User: A phenylalanine sits on a strand of FdhD, one of several aromatic residues in a site bordered by loops. The target is this formate dehydrogenase family accessory protein from Burkholderiales, and the binder is a nanobody.

Target sequence: MRATGGIHAAAWCDRDGAVLEVSEDVGRHNALDKLIGRLARRRADLRAGFVFLSSRASYELVRKAARVGIPMIATISAPTSLAIDVAREARVRLLGFCRNDGFVEYVSPDALPLPEPTRAQPHALTAR

Starting nanobody: EVQLVESGGGLVQAGGSLRLSCVASGITIGSRIMAWYRQPPGNERDWVATIIQDVLFYADSVKGRFTVSRDNAKNTLYLQMNSLEPEDTATYYCWDVGKDIWGQGTLVTVSS

Predicted starting complex, target first:
């Protein structure tokens, strides 16, 4: 089926990038909601894979994924700067797969050192 | 070892058609997120299309002219290019998105 500007997809992929299931909708939020619902119903281990989005990763999409514990999101397009900020704060790995020469890692949650046992100040890194 | 091998490039006049192939080994292409990119001479690679199972996404510059398909029995990804324009001149690559593996590319030259 050819995408003609009205269809969005959210895919659940394993760690090797094999597609395990796909949800489609004319609304990008609805596509992700359908996928999340399916994963929740079967109690999928969300650490065993990642979500691929066919749309730009907005802050709303990232927040929604983070709320349910999805640790990694990949997209075709570059995310918005606000989406990057939200992903960093929520410690969600954020990748763009359709840039010039492959993928770009916009957020890597393991890049931050742990200076104190109780340190939880991601806003200081996202104030930009 | 995963390998992607593109073929089918060549010289074609504007308005013409070509079909590119990407033969995969070491993966089952039907279970992958696969993409086509192109690199015009002297420029960076541009996204052309992505296929996720049966869902297809195209760059605006190629919509309506290019079609992606798979042949799972041959483990091959195709790019059918119609109504070619000189601006389509580029080396075309297939890409396994999840493994970040590229083929070596196939050159398409569209003359006016």
């Amino acid at each position: 089926m050819r995408a003609t500007g009205g269809i969005h997809a959210a895919a659940w992929c394993d760690r090797d990038g094999a597609v395990l299931e796909v949800s489609e909708d004319v609304g990008r939020h609805n596509a992700l909601d359908k996928l999340i619902g399916r994963l929740a119903r079967r109690r999928a281990d969300l650490r065993a894979g990642f979500v691929f989005l066919s749309s730009r990763a907005s802050y709303e999409l990232v927040r929604k994924a983070a709320r349910v514990g999805i640790p990694m999101i990949a997209t075709i397009s570059a995310p918005t700067s606000l989406a990057i900020d939200v992903a960093r704060e929520a410690r969600v790995r954020l990748l763009g797969f359709c840039r010039n020469d492959g993928f770009v890692e916009y957020v890597s949650p393991d890049a931050l050192p742990l200076p104190e046992p109780t340190r939880a100040q991601p806003h200081a890194l996202t104030a930009r | 070892e995963v390998q992607l091998v593109e073929s089918g490039g060549g010289l074609v006049q504007a308005g013409g058609s070509l079909r590119l192939s990407c033969v995969a080994s070491g993966i089952t292409i039907g279970s992958r997120i696969m993409a086509w990119y192109r690199q015009p001479p002297g420029n960076e690679r541009d996204w052309v299309a992505t296929i996720i199972q049966d869902v297809l996404f195209y760059a605006d510059s190629v919509k309506g002219r290019f079609t992606v398909s798979r042949d799972n029995a041959k483990n091959t990804l195709y790019l059918q290019m119609n109504s070619l324009e000189p601006e389509d001149t580029a080396t075309y690559y297939c890409w396994d998105v999840g493994k970040d593996i590229w083929g070596q590319g196939t050159l398409v030259t569209v003359s006016s």

How do they meet?

Expert: That phenylalanine is the target's F52. Together with target V19, it lies against the binder's I33 in CDR1 and I52 in CDR2, while W95 and V97 in CDR3 meet target F97. Numbering runs sequentially along each chain and follows no antibody scheme. Nothing here is measured: structures and effects on binding are all model predictions. Each candidate is compared with the reference, the best design up to that point.

User: What happens with S31N and V55A?

Expert: The pair gives a predicted gain and becomes the reference. In CDR1, N31 keeps the serine's backbone hydrogen bond to target V19, and in CDR2, A55 touches target E24 as valine does. The binder's F57 loses contact with target I76. These contacts do not explain the gain, and neither replacement can be credited alone.

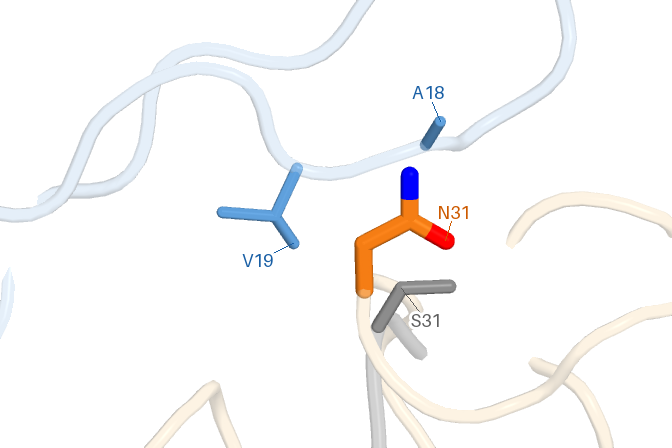
S31N beside target A18 and V19, with the old side chain gray, the new one orange and target residues blue. These views use one predicted model apiece and draw its polar contacts as dashes; a bond that most other predictions lack is treated as absent in the text.

User: And I52P?

Expert: That is a large predicted loss. The binder's I52 rests against target V22 and F52 in the reference, whereas the proline candidate cannot be placed reliably. Proline restricts the backbone and lacks an amide hydrogen, so it may distort CDR2 as well as remove a hydrophobic contact.

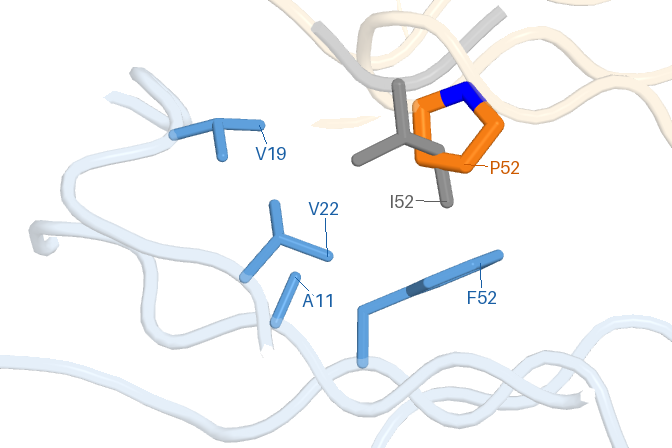
I52P with target A11, V19, V22 and F52.

User: What about A55V with F57L?

Expert: A predicted gain follows, and both are carried forward. The restored V55 touches target V22, where alanine meets E24. Nearby in CDR2, L57 lies against target I7, replacing the phenylalanine's contacts with target H8, A9 and S54. Elsewhere, binder I33 reaches target C13, binder Y37 hydrogen-bonds to the backbone of target I76, and binder E44 forms a salt bridge with target R99. Leucine may let the interface settle better, though its effect is not isolated.

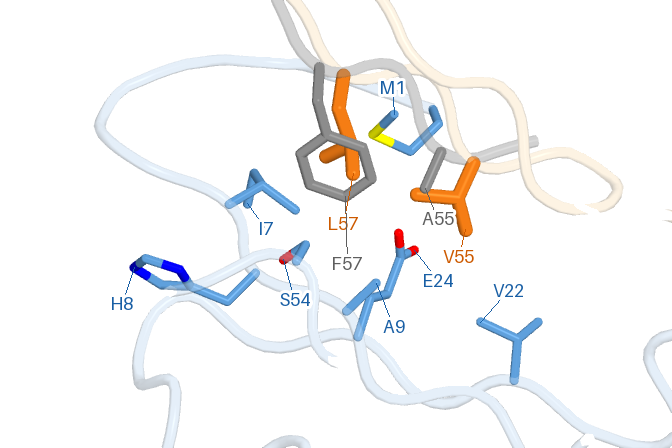
F57L and A55V among target I7, H8, A9, V22, E24 and S54.

User: How does L56V fare?

Expert: It brings a large predicted loss. In CDR2, L56 only grazes target M1 and A3, and valine similarly grazes R2 and T4. Other contacts rearrange: binder R32 loses its salt bridge to target D16 and its contact with G17, binder Y37 switches its hydrogen bond from target I76 to F97, and binder L57 gains target S54 and I76. Valine branches close to the backbone, which may reshape the loop and unsettle distant contacts.

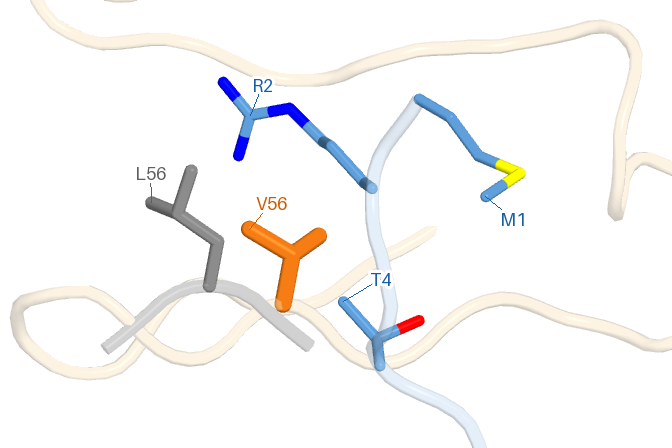
L56V near target M1, R2 and T4.

User: Suppose the candidate has D54G and V97M.

Expert: The result is a predicted loss. Binder position 54 has no lasting target contact with either residue. In CDR3, M97 extends beyond valine's contact with target F52 to reach F50 and F97, but binder R32 leaves target G17 and binder Y37 loses its bond to target I76. Those losses, or glycine's flexibility, may outweigh the wider hydrophobic contact.

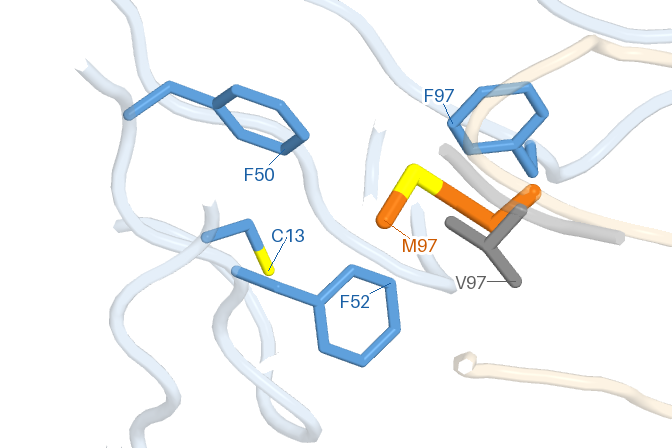
V97M with target C13, F50, F52 and F97.

User: What does R32K do?

Expert: It produces a predicted loss. The binder's R32 touches target G17 and holds target D16 through both a salt bridge and a hydrogen bond to its backbone. Lysine retains only the G17 contact. Since the charge is unchanged, arginine's reach and multiple hydrogen-bond donors probably matter here.

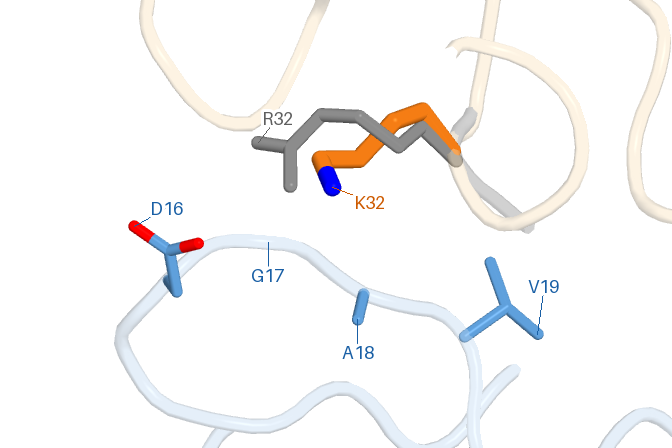
R32K beside target D16, G17, A18 and V19.

User: And L56P together with L57Y?

Expert: The predicted loss is large. Proline gives up leucine's faint contact with target M1 and A3, and tyrosine meets target S54 instead of I7. The nanobody shifts, making new contacts, including binder T50 with target I76, while binder V55 leaves target V22. Either a stiffer backbone or a bulkier ring could drive the movement.

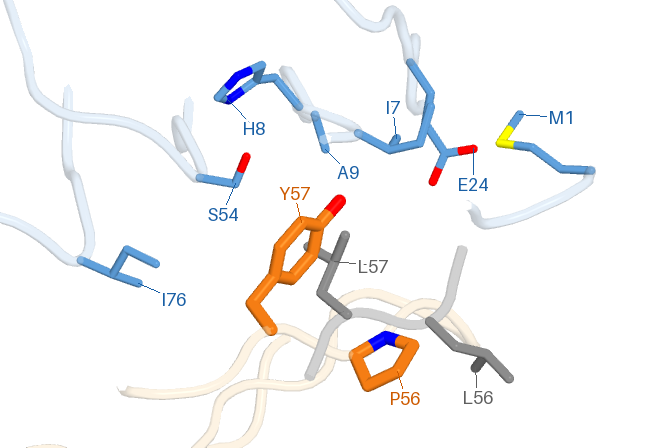
L57Y and L56P with target M1, I7, S54 and I76.

User: What comes of I33A and L56R?

Expert: They give a large predicted loss. In the reference, binder I33 nestles among target C13, V19 and F52, while binder L56 is peripheral. The candidate has no dependable modelled placement. Shortening I33 plausibly leaves a hydrophobic gap, but the arginine may contribute too.

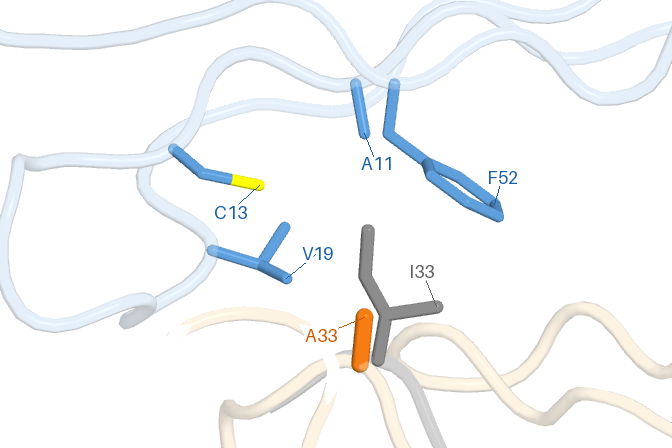
I33A among target A11, C13, V19 and F52.

User: How about G98I?

Expert: This is a predicted gain, and the candidate becomes the reference. The CDR3 glycine only brushes target G17, whereas isoleucine sits against G17, F50, F52 and F97. Binder V97 also gains target F97, although binder I33 loses target C13 and binder Y37 loses target I76 and F97. Covering the aromatic cluster with a nonpolar side chain seems to more than repay those losses.

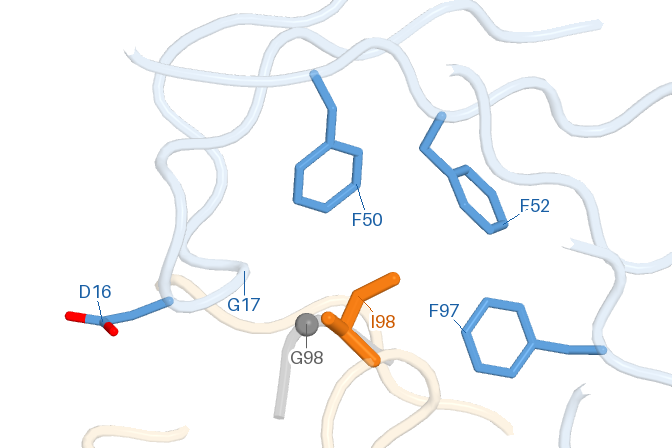
G98I with target D16, G17, F50, F52 and F97.

User: What is the effect of Q53G with D100N?

Expert: Predicted binding is essentially unchanged, so the reference stays. In CDR2, Q53 touches target V19 and V22, while glycine just skims V19. Binder position 100 meets target G102 with either residue. Neither the glutamine side chain nor the aspartate's charge appears essential, unless the replacements offset each other.

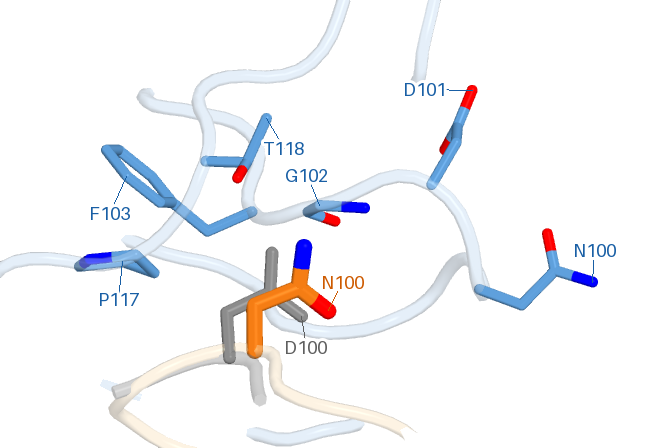
The binder's D100N near target N100, D101, G102 and F103.

User: And V55E plus V97L?

Expert: A large predicted loss results. In the reference, binder V55 touches target V22 and E24, and binder V97 touches target F52 and F97. No trustworthy arrangement emerges for the candidate. Glutamate might be repelled by target E24, or leucine might crowd the aromatic cluster.

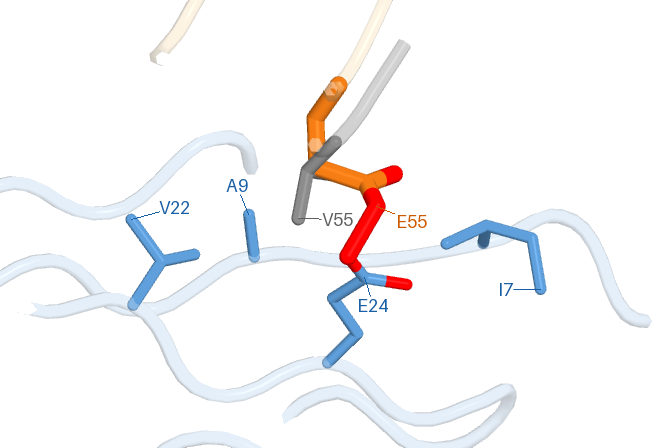
V55E near target I7, A9, V22 and E24.

User: What if the pair is V55L and D100E?

Expert: That too is a large predicted loss. Binder L55 keeps target E24 but trades V22 for A9, and binder E100 meets target F103 in place of G102. Both replacements preserve chemical character while adding length, which suggests a size limit at one or both positions.

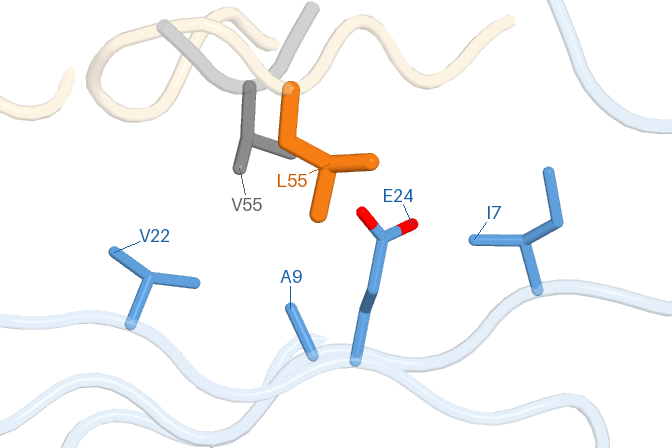
V55L with target I7, A9, V22 and E24.

User: How does N31F compare?

Expert: It comes out as a predicted loss. The backbone hydrogen bond to target V19 survives, but asparagine's contact with target A18 disappears. The ring finds no new partner, so it may simply leave nonpolar surface exposed.

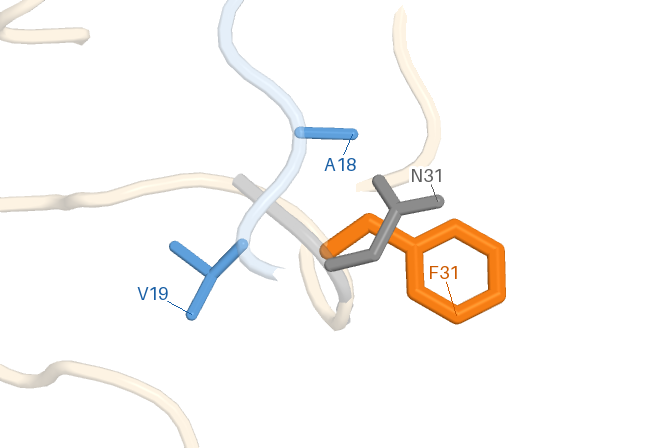
N31F beside target A18 and V19.

User: What about I98F?

Expert: Phenylalanine causes a large predicted loss. It keeps isoleucine's contacts with target G17 and F50 but leaves F52 and F97, reaching target D16, M72 and T118 instead. The rigid ring apparently cannot fit where isoleucine does. An aromatic patch need not favor an aromatic partner.

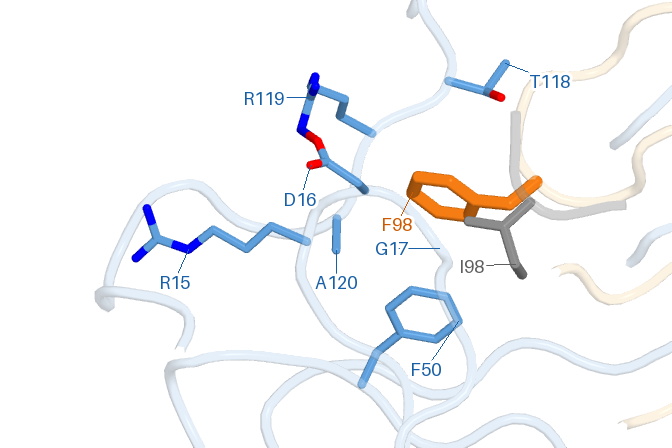
I98F with target D16, G17, F50 and T118.

User: And N31M with W95F?

Expert: Together they give a predicted loss. Binder M31 preserves both the contact with target A18 and the backbone bond to V19. In CDR3, W95 leans on target F97, which the smaller F95 hardly reaches. That weakened contact is the likelier cause, though the pair leaves it unproven.

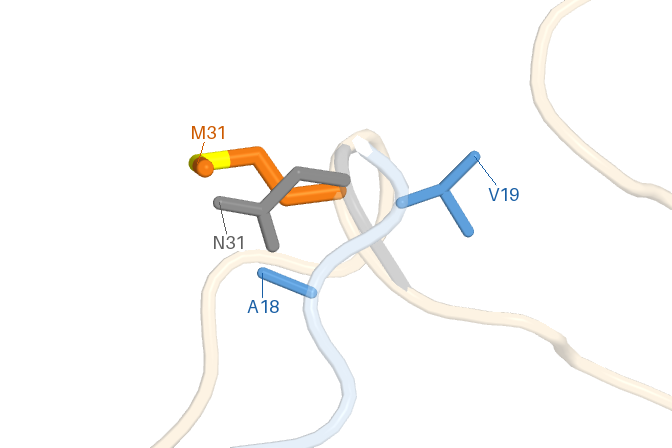
N31M next to target A18 and V19.

User: Where does I98L land?

Expert: It is predicted to be about level with the reference, which keeps I98. Leucine meets the same target residues: G17, F50, F52 and F97. The site seems to tolerate different branching when size and hydrophobicity are preserved.

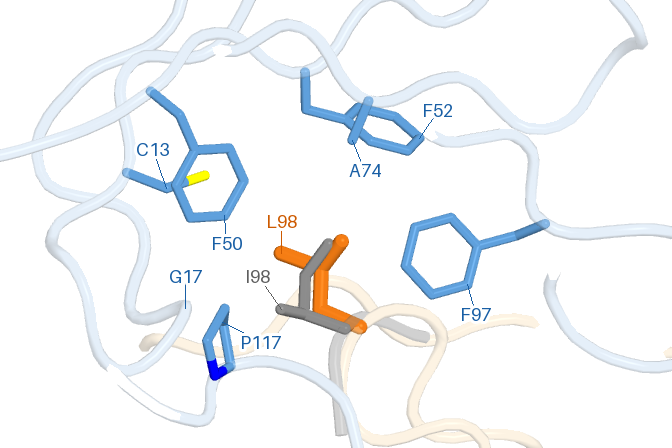
I98L among target G17, F50, F52 and F97.

User: What happens when R32K comes with L57I?

Expert: The candidate shows a large predicted loss. Lysine lacks arginine's hydrogen bond to the backbone of target D16 and only brushes G17, A18 and V19. Isoleucine exchanges leucine's firm contact with target I7 for glancing ones with I7, A9 and S54. R32K alone costs less, hinting that L57I adds harm, but that comparison uses an earlier reference.

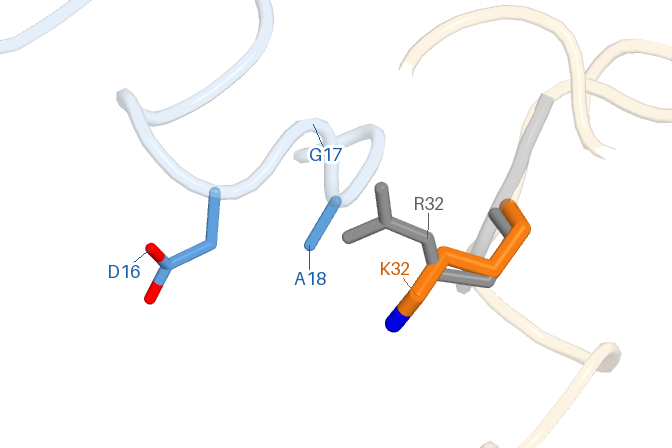
R32K near target D16, G17 and A18.

User: How about I98K and D100I?

Expert: They lead to a large predicted loss. Binder K98 abandons the aromatic cluster for a salt bridge with target D16, and binder I100 scarcely reaches target G102, the aspartate's partner. The nanobody moves, and its Y37 and R45 gain hydrogen bonds to the target backbone. The new polar contacts apparently cannot replace the lost hydrophobic burial, though either replacement may contribute.

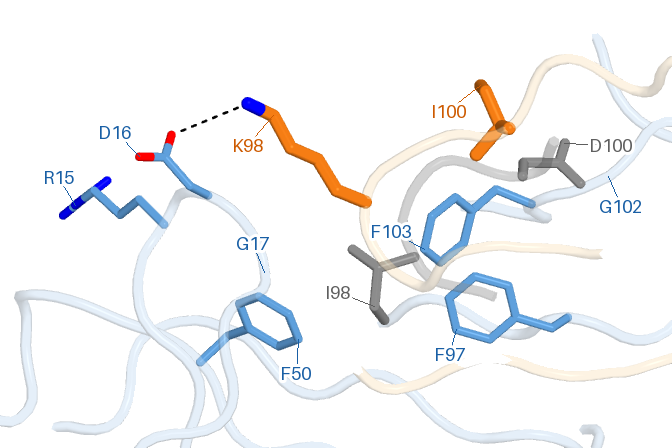
I98K and D100I with target D16, F50, F97 and G102.

User: And I98V?

Expert: Here the predicted loss is large. Valine still touches target G17 and F50 but lacks isoleucine's contacts with F52 and F97. Being one carbon smaller, it is probably too short to span the cluster.

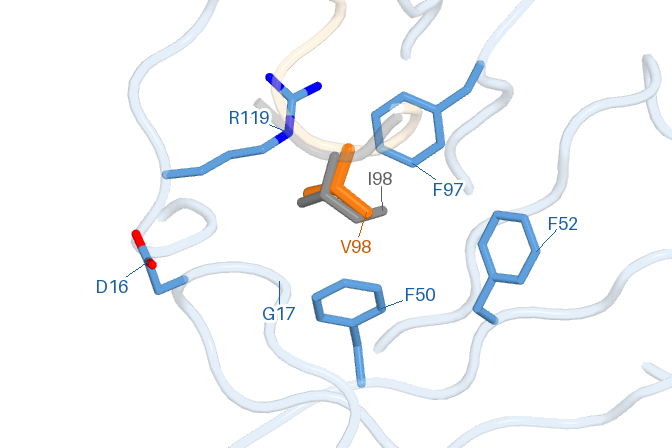
I98V with target G17, F50, F52 and F97.

User: Which design is best overall?

Expert: It is the one carrying S31N, F57L and G98I, with position 55 back at valine. It shows a large predicted gain over the start, and its interface is modelled with moderate confidence.

Final nanobody: EVQLVESGGGLVQAGGSLRLSCVASGITIGNRIMAWYRQPPGNERDWVATIIQDVLLYADSVKGRFTVSRDNAKNTLYLQMNSLEPEDTATYYCWDVIKDIWGQGTLVTVSS

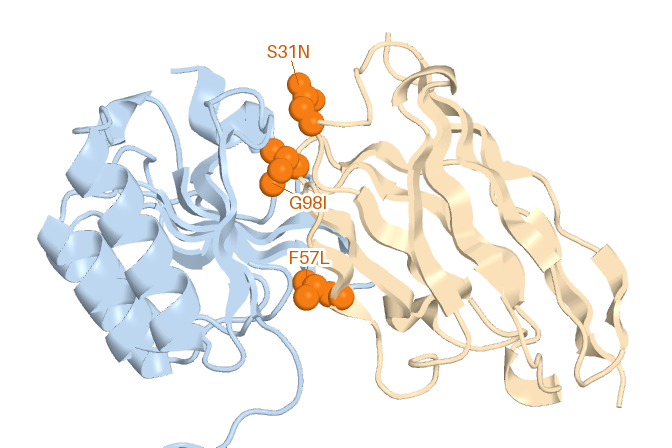
The whole final complex, with the target pale blue, the binder pale orange and side chains that differ from the start as orange spheres.

User: What does this target want from a binder?

Expert: The predictions favor closely fitted nonpolar side chains over the target's F50, F52 and F97. The clearest case is binder position 98, where isoleucine or leucine spans the cluster, while glycine, valine and phenylalanine do not. The binder's V97 and W95 flank that contact, and its I33 and I52 extend the hydrophobic surface toward target V19.

Around this center, they favor arginine at binder position 32 for target D16, and asparagine over phenylalanine at 31, whose backbone pairs with target V19. In CDR2, they favor V55 against target V22 and E24 and L57 against target I7, although that evidence comes from paired replacements.

They argue against proline at binder position 52 and valine at 56, where leucine matters despite its faint contacts. Less certainly, they disfavor charge at 55 or 98 and a smaller ring at 95. Even conservative replacements can bring large predicted losses here, so length and shape need as much attention as chemical class.